Designing a Nanobody Against a PRD Domain-Containing Protein

Our target is a PRD domain-containing protein from Actinomycetes, or possibly one domain of it. The site we are looking at spans several helices and a neighboring loop.

Here is the target sequence: MDRLLAERLDIFERTGQAAPDICRFVRDELHALDAGGGAVTEDSAGTLVSHLLMALQRARDGAALSDFPADETVRAELEGHPDAVERARALAARARSVLGTGLPEQEVRFLALHLALLGQREATR

And here is the starting nanobody: QVQLQESGGGLVQAGGSLRLSCAASGGILSIEAMAWFRQAPGKAREFAAGITVGDGFTDYEDSVKGRFTISRDNAKNTMYLQMNSLKPEDTAVYYCAASQDYVVLSGRLYVSGDYWGKGTQVTVSS

Predicted starting complex, target first:
Amino acid sequence: MDRLLAERLDIFERTGQAAPDICRFVRDELHALDAGGGAVTEDSAGTLVSHLLMALQRARDGAALSDFPADETVRAELEGHPDAVERARALAARARSVLGTGLPEQEVRFLALHLALLGQREATR
Amino acid sequence: QVQLQESGGGLVQAGGSLRLSCAASGGILSIEAMAWFRQAPGKAREFAAGITVGDGFTDYEDSVKGRFTISRDNAKNTMYLQMNSLKPEDTAVYYCAASQDYVVLSGRLYVSGDYWGKGTQVTVSS
């Protein structure tokens, strides 16, 4: 794992912004993403990591965001990124299985935007 | 908790100008992007303009590009929307949103919309 990404996860855990099991889950997901041959670095995935940690913690706390803006525009953007949507839904399913924490659909769509961005960076290498 | 207070709305004739303000207070250090959304009667809430806090990347909905300018005063934690050459179709309630996260994809800014103001009415008469 990229050193700066690992430090980002450590900060969230040490400051209590995300529970240890959530941090471990996200760490495992990043290892799986990196093993797929993508360049998963602070530059490519730092904001994705922070978003995922916070989204999972919000969902556990019952404070999940319920009113994401411009949902139709997000859905239209994601029509061009079906692989990113599939990856986001699979990640959400793993989170439910491992953490007992479901992500609401709008959180999954925003995660898919992050994964689409990551996929574009991989494609342009 | 972040609290957002909009101001600057009102009634203006077509061709006129308004400047909207959104003052942020509370836990503002977690805010990475801010945006204006608008909702015309009977329509969905739509992105109008947004700005990222760190590098100041801006994005505009096509129909306002060139007429609206978004800016942010870091010292005051206040976002502004300068609205020039206003048209009757700009009539809407304008909402300030503050976001802990964003994605820039295909040249477009997508925000998480974590916090919202109550909105300010803009009415443009012909």
């Amino acid at each position: 794992m990229d050193r700066l990404l690992a430090e980002r996860l450590d900060i969230f855990e040490r400051t209590g912004q995300a529970a240890p099991d959530i941090c471990r889950f996200v760490r495992d997901e990043l290892h799986a993403l990196d093993a797929g041959g993508g360049a998963v670095t602070e530059d490519s995935a730092g904001t994705l990591v922070s978003h995922l940690l916070m989204a999972l913690q919000r969902a556990r706390d019952g404070a999940a965001l319920s009113d994401f803006p411009a949902d139709e525009t997000v859905r239209a953007e994601l029509e061009g990124h079906p692989d990113a949507v599939e990856r986001a839904r699979a990640l959400a399913a793993r989170a439910r299985s491992v953490l007992g924490t479901g992500l609401p659909e709008q959180e999954v769509r925003f995660l898919a935007l992050h994964l689409a961005l990551l996929g574009q960076r991989e494609a342009t290498r | 908790q972040v609290q957002l207070q909009e101001s600057g709305g009102g009634l203006v004739q077509a061709g006129g100008s308004l400047r909207l303000s959104c003052a942020a207070s509370g836990g503002i250090l977690s805010i990475e992007a801010m945006a204006w959304f608008r909702q015309a009667p009977g329509k969905a809430r739509e992105f109008a303009a947004g700005i990222t806090v760190g590098d100041g990347f801006t994005d505009y909905e096509d129909s306002v590009k060139g007429r609206f300018t978004i800016s942010r005063d870091n010292a005051k934690n206040t976002m502004y929307l300068q609205m020039n050459s206003l048209k009757p179709e700009d009539t809407a309630v304008y909402y300030c949103a503050a976001s802990q996260d964003y994605v820039v994809l295909s040249g477009r800014l997508y925000v998480s919309g974590d916090y919202w103001g109550k909105g300010t009415q803009v009415t443009v008469s012909s």

Numbering runs sequentially along each chain, without any antibody convention. All the structures are modeled, so take every effect on binding as a prediction rather than a measurement.

At the start, the binder's CDR3 loop lies against the target's helices, while its framework residues Phe37 and Trp116 rest on the target's loop at Pro69. Each variant is made from the best design so far and compared with it.

1. We begin with binder Ser112 to Val, in CDR3, and predicted affinity stays about the same. Serine lies against the target's Phe110, and valine reaches Phe68 as well. The added nonpolar contact brings no evident benefit, so serine stays.

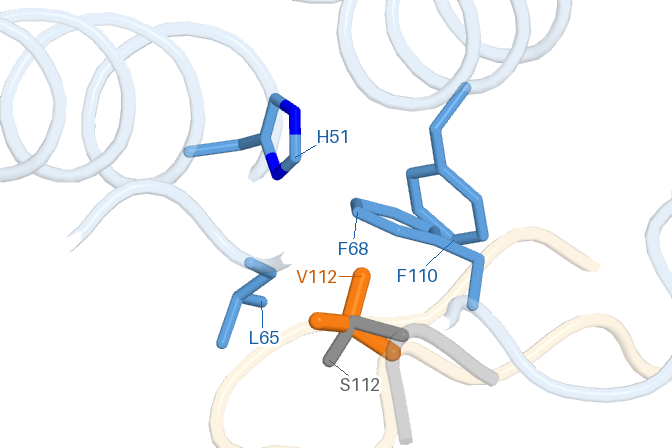
Ser112 to Val, with the old side chain in gray, the new one in orange, and target residues His51, Leu65, Phe68 and Phe110 in blue. Only one of the repeated predictions is pictured each time, with dashes for its possible hydrogen bonds; some don't hold up in repeat predictions, and the text doesn't count them.

2. Binder Asp101 to Phe, in CDR3, is predicted to bind better. Aspartate hydrogen-bonds to the target's His51 and His114. Phenylalanine gives up those bonds and settles against target Ser50, His51 and Met54, while binder Leu105 picks up target His81 and binder Tyr110 picks up target Phe110. Taking a charged group out of water is costly, so a ring covering this patch may be worth more than the hydrogen bonds. We carry Phe101 forward.

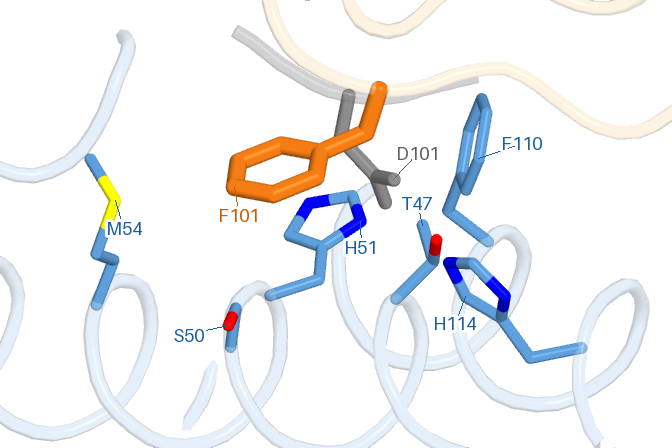
Asp101 to Phe, with target Ser50, His51, Met54 and His114.

3. With binder Val111 to Lys, in CDR3, predicted affinity falls. Valine only grazes the target's Pro69 and Phe110, and lysine only grazes Phe110. Such faint contacts do not explain the loss, and we keep valine.

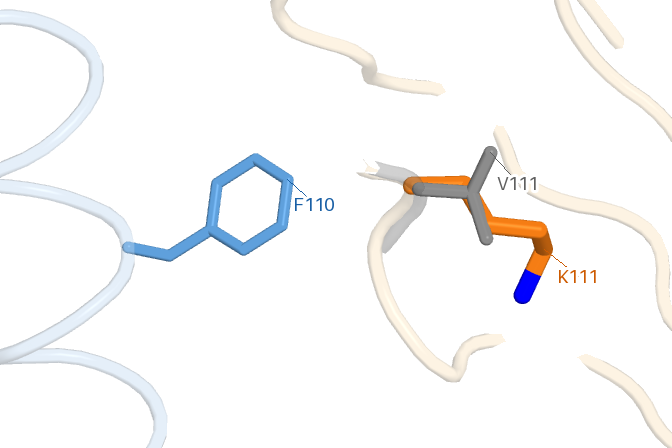
Val111 to Lys, beside target Phe110.

4. For binder Ser112 to Arg, the predicted effect is negative. Serine now makes only glancing contacts, whereas arginine lies on the target's Phe110 and forms a salt bridge with Glu107. It also brings its positive charge close to target Arg58. That repulsion, or simply the added bulk, may outweigh the salt bridge, and serine remains.

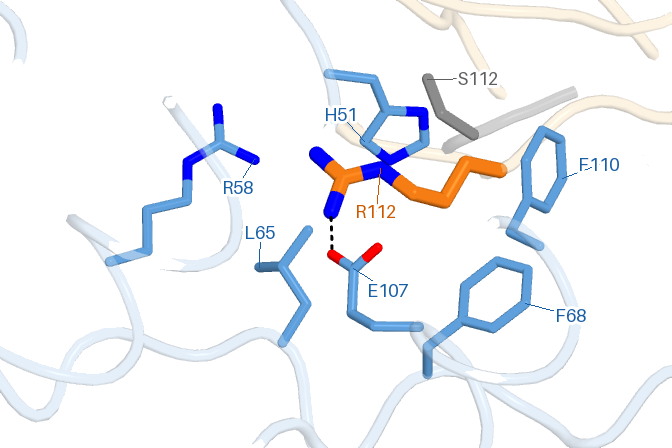
Ser112 to Arg, with target Arg58, Glu107 and Phe110.

5. Binder Val104 to Phe, in CDR3, ranks about the same. Either side chain merely brushes the target's Leu117, so the larger ring apparently finds little surface to cover. We stay with valine.

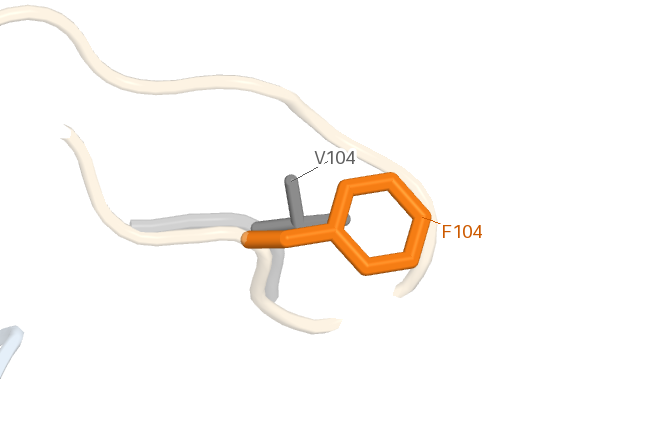
Val104 to Phe, with no target residue near enough to draw.

6. Next is binder Tyr110 to Gly, in CDR3, and predicted affinity falls sharply. Tyrosine nestles among the target's Thr73, Val74, Glu77, Phe110 and Leu113, and hydrogen-bonds to Glu77. With glycine, the binder cannot be placed reliably on the target. This suggests that the side chain is an anchor, and we retain it.

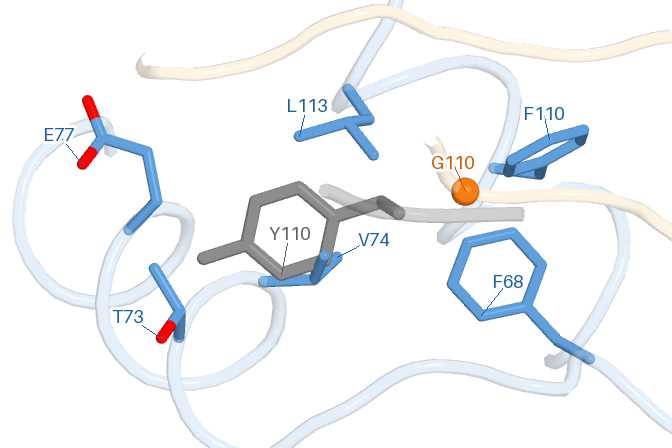
Tyr110 to Gly, with target Thr73, Val74, Glu77, Phe110 and Leu113.

7. Binder Gly113 to Thr, in CDR3, is expected to help. Glycine hardly reaches the target's Pro69, but threonine rests against it. The framework joins in too: binder Ala44 meets target Ala70, and binder Arg45 touches Pro69 and makes a backbone-to-backbone hydrogen bond with Ala70. Although binder Val103 loses target Phe110, a small side chain here seems to seat the nanobody more snugly against the loop. The best design so far now carries Phe101 and Thr113.

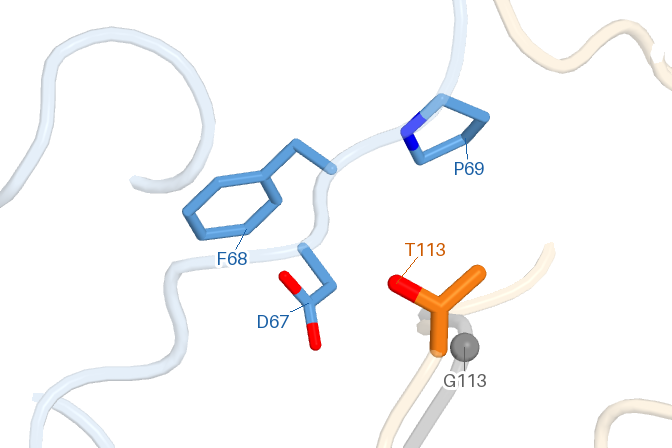
Gly113 to Thr, beside target Asp67, Phe68 and Pro69.

8. The variant with binder Tyr110 to Trp is predicted to bind worse. Tryptophan touches the same target residues as tyrosine, but the hydrogen bond to target Glu77 disappears. An aromatic ring probably does only part of the job, with a well-placed hydroxyl doing the rest. Tyrosine stays.

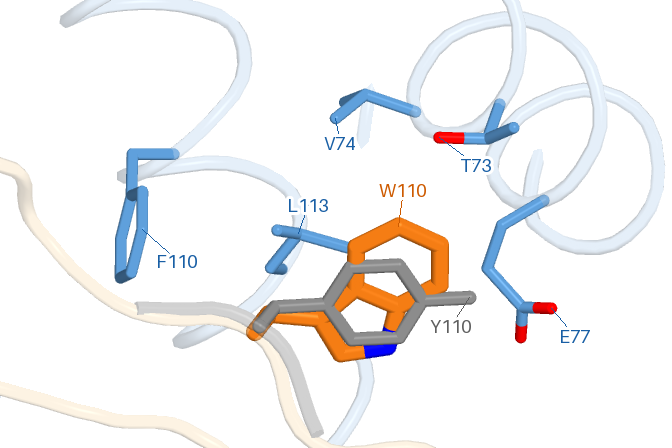
Tyr110 to Trp, among target Thr73, Val74, Glu77, Phe110 and Leu113.

9. Binder Thr113 to Leu has a negative predicted effect. Leucine keeps the contact with target Pro69 and adds Phe68, yet binder Trp116 loses a hydrogen bond to the backbone of target Asp67. Perhaps the larger side chain disturbs the neighboring fit, where threonine just fills the gap left by glycine. We keep threonine.

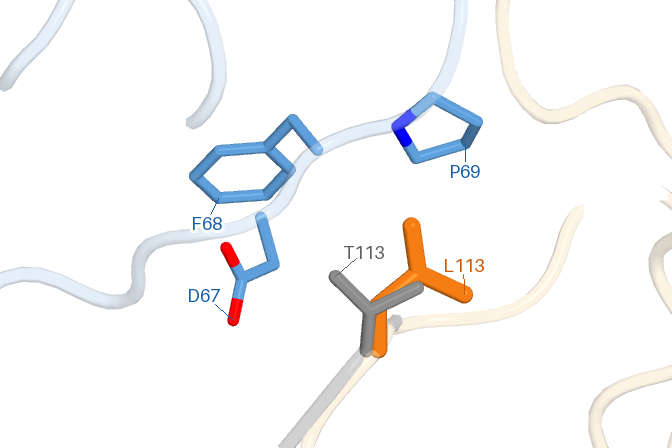
Thr113 to Leu, with target Asp67, Phe68 and Pro69.

10. Binder Val103 to Phe, in CDR3, ranks far worse. Valine fits against the target's Leu113, His114 and Leu117. Phenylalanine trades Leu117 for target Phe68 and Phe110, and the whole binder shifts. New polar contacts appear, including a salt bridge from binder Glu32 to target Arg8, but binder Ala44 and Arg45 lose their hold on the target loop. The ring is likely too large for the original arrangement, so valine remains.

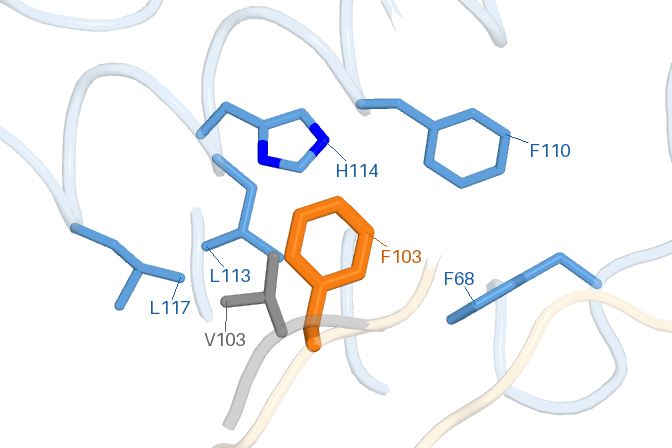
Val103 to Phe, with target Phe68, Phe110, Leu113, His114 and Leu117.

11. When we take binder Tyr110 to Asn, the predicted effect is strongly negative. As with glycine, no dependable binding arrangement emerges. Asparagine can form hydrogen bonds, but it is presumably too short and polar to replace a ring spanning the target's Val74, Phe110 and Leu113. We keep tyrosine.

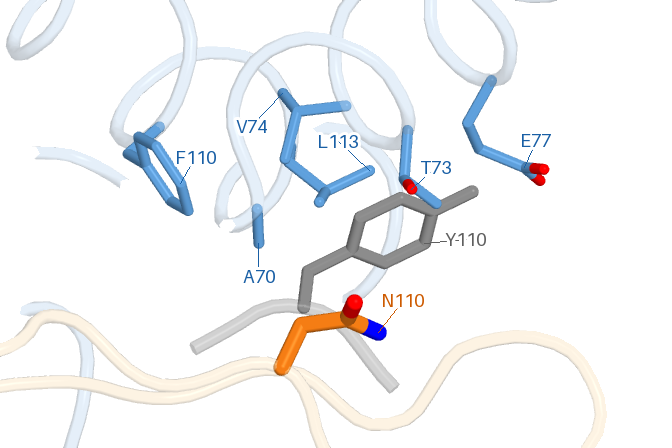
Tyr110 to Asn, with target Val74, Glu77, Phe110 and Leu113.

12. Binder Asp114 to Thr, in CDR3, is expected to hurt. Aspartate forms a salt bridge with the target's Arg58, which neutral threonine scarcely touches. Binder Gln100 gains a hydrogen bond to that arginine, but this apparently cannot make up for the charge pair. Aspartate stays.

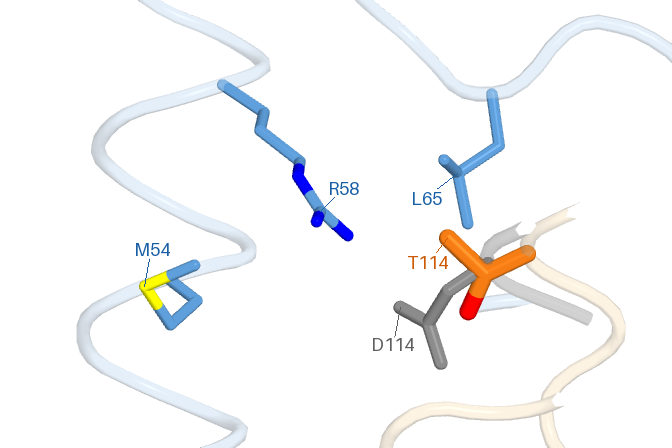
Asp114 to Thr, near target Met54, Arg58 and Leu65.

13. With binder Leu105 to Ser, in CDR3, the design is predicted to bind far worse. Leucine lies against the target's Glu77, Ala116 and Leu117, whereas with serine the binder's placement becomes uncertain. A small polar side chain probably cannot cover this largely nonpolar patch, and we retain leucine.

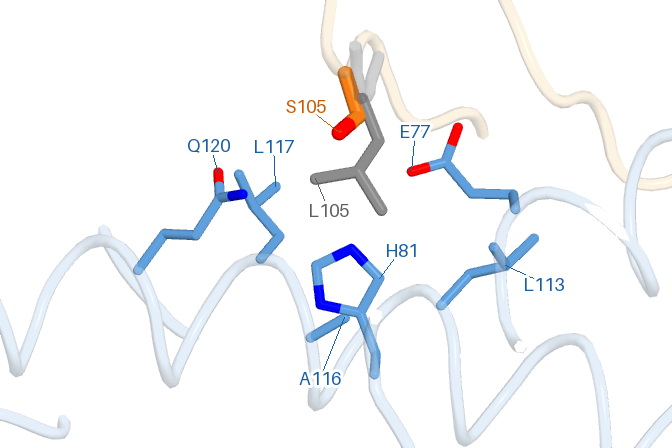
Leu105 to Ser, laid onto the earlier design's pose, with target Glu77, Ala116 and Leu117.

14. Binder Ser112 to Leu ranks worse. Where serine makes little contact, leucine presses on the target's Phe68 and Phe110. Meanwhile, binder Ala44 and Arg45 lose their links to target Ala70, and binder Gln100 loses target Met54. Taken with valine and arginine, this suggests that the position tolerates a small side chain but pays for a longer one. Serine stays.

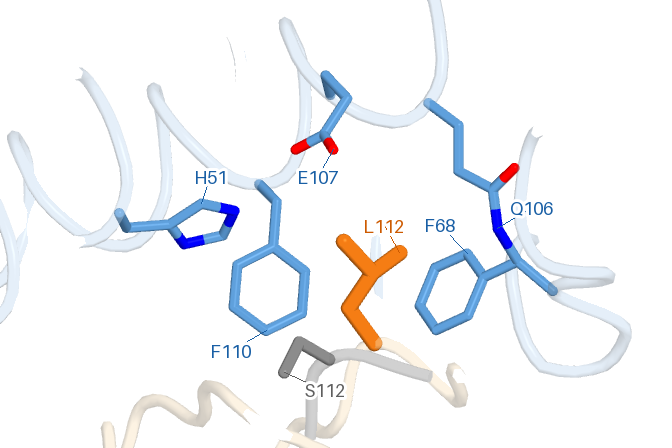
Ser112 to Leu, with target His51, Phe68, Glu107 and Phe110.

15. For binder Leu105 to Phe, predicted affinity falls steeply. The ring keeps leucine's partners and adds the target's His81, Leu113 and Gln120. Elsewhere, binder Arg45 and Thr113 gain polar contacts with target Asp67, but the links from binder Ala44 and Arg45 to target Ala70 go, as does that from binder Gln100 to target Met54. Since serine also fares badly, size and shape seem to matter alongside nonpolar character. We keep leucine.

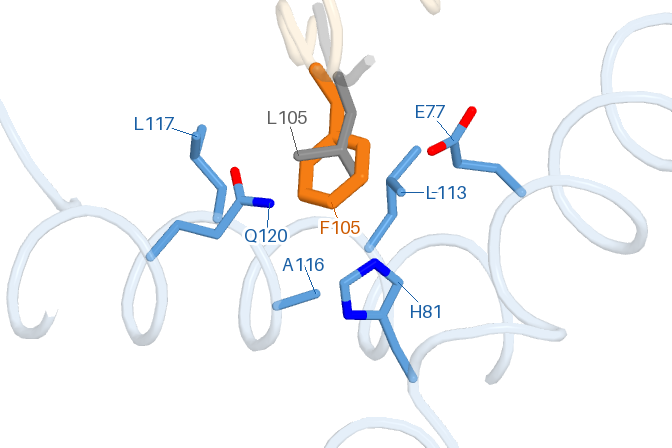
Leu105 to Phe, with target Glu77, His81, Leu113, Ala116, Leu117 and Gln120.

16. The substitution of binder Val111 to Leu is expected to hurt. Both side chains just skim the target's Phe110, but binder Ala44 and Arg45 lose their links to target Ala70, and binder Thr113 comes off Pro69. Given the lysine result, valine may help shape CDR3 from outside the main interface. It stays in place.

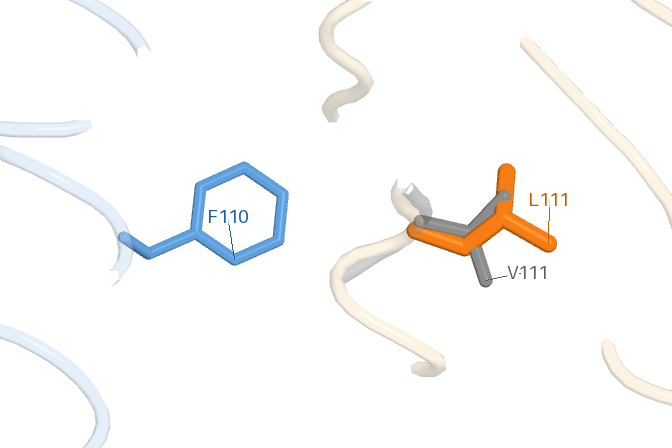
Val111 to Leu, beside target Phe110.

17. Binder Arg108 to Ser, in CDR3, leaves predicted affinity essentially unchanged. Arginine only brushes the target's Thr73, and serine has no consistent partner, so this side chain probably contributes little. The substitution is not carried forward.

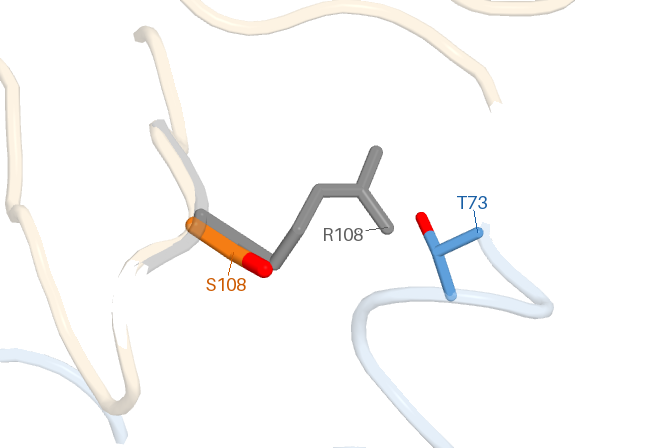
Arg108 to Ser, near target Thr73.

The best design overall combines Asp101 to Phe with Gly113 to Thr. It is predicted to bind far better than the starting nanobody, and its interface is modeled with confidence.

Here is its sequence: QVQLQESGGGLVQAGGSLRLSCAASGGILSIEAMAWFRQAPGKAREFAAGITVGDGFTDYEDSVKGRFTISRDNAKNTMYLQMNSLKPEDTAVYYCAASQFYVVLSGRLYVSTDYWGKGTQVTVSS

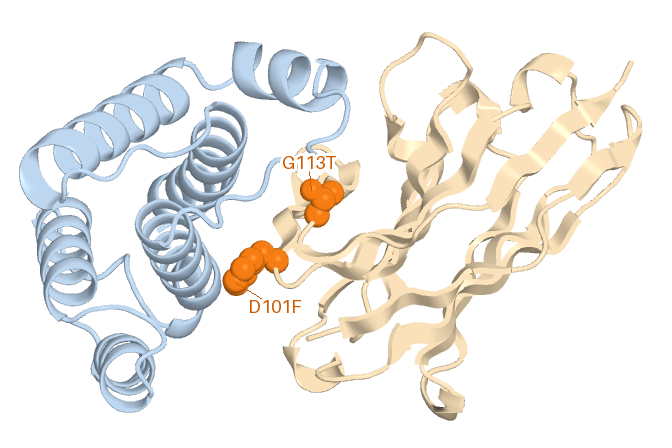
The whole final complex, with the target in pale blue, the binder in pale orange, and the substituted side chains Phe101 and Thr113 as orange spheres.

So what does this target want from a binder? On the helices, the predictions favor an aromatic ring at binder position 101, covering target Thr47, Ser50, His51 and Met54. They favor a compact valine at 103 and a medium-sized leucine at 105, both beside target Leu117. At binder 110 they favor tyrosine, whose ring spans the helices and which, like binder Ser106, hydrogen-bonds to target Glu77. A negative charge at binder 114 suits target Arg58.

On the target loop, the predictions favor a modest threonine at binder 113 against Pro69, supported by framework hydrogen bonds to the backbone of target Asp67 and Ala70. They argue against small replacements at binder 105 or 110, extra bulk at 103, 105, 110 or 113, longer side chains at 111 or 112, and losing the charge at 114. In these models, a new contact is seldom worth disturbing the fit of the rest of the interface.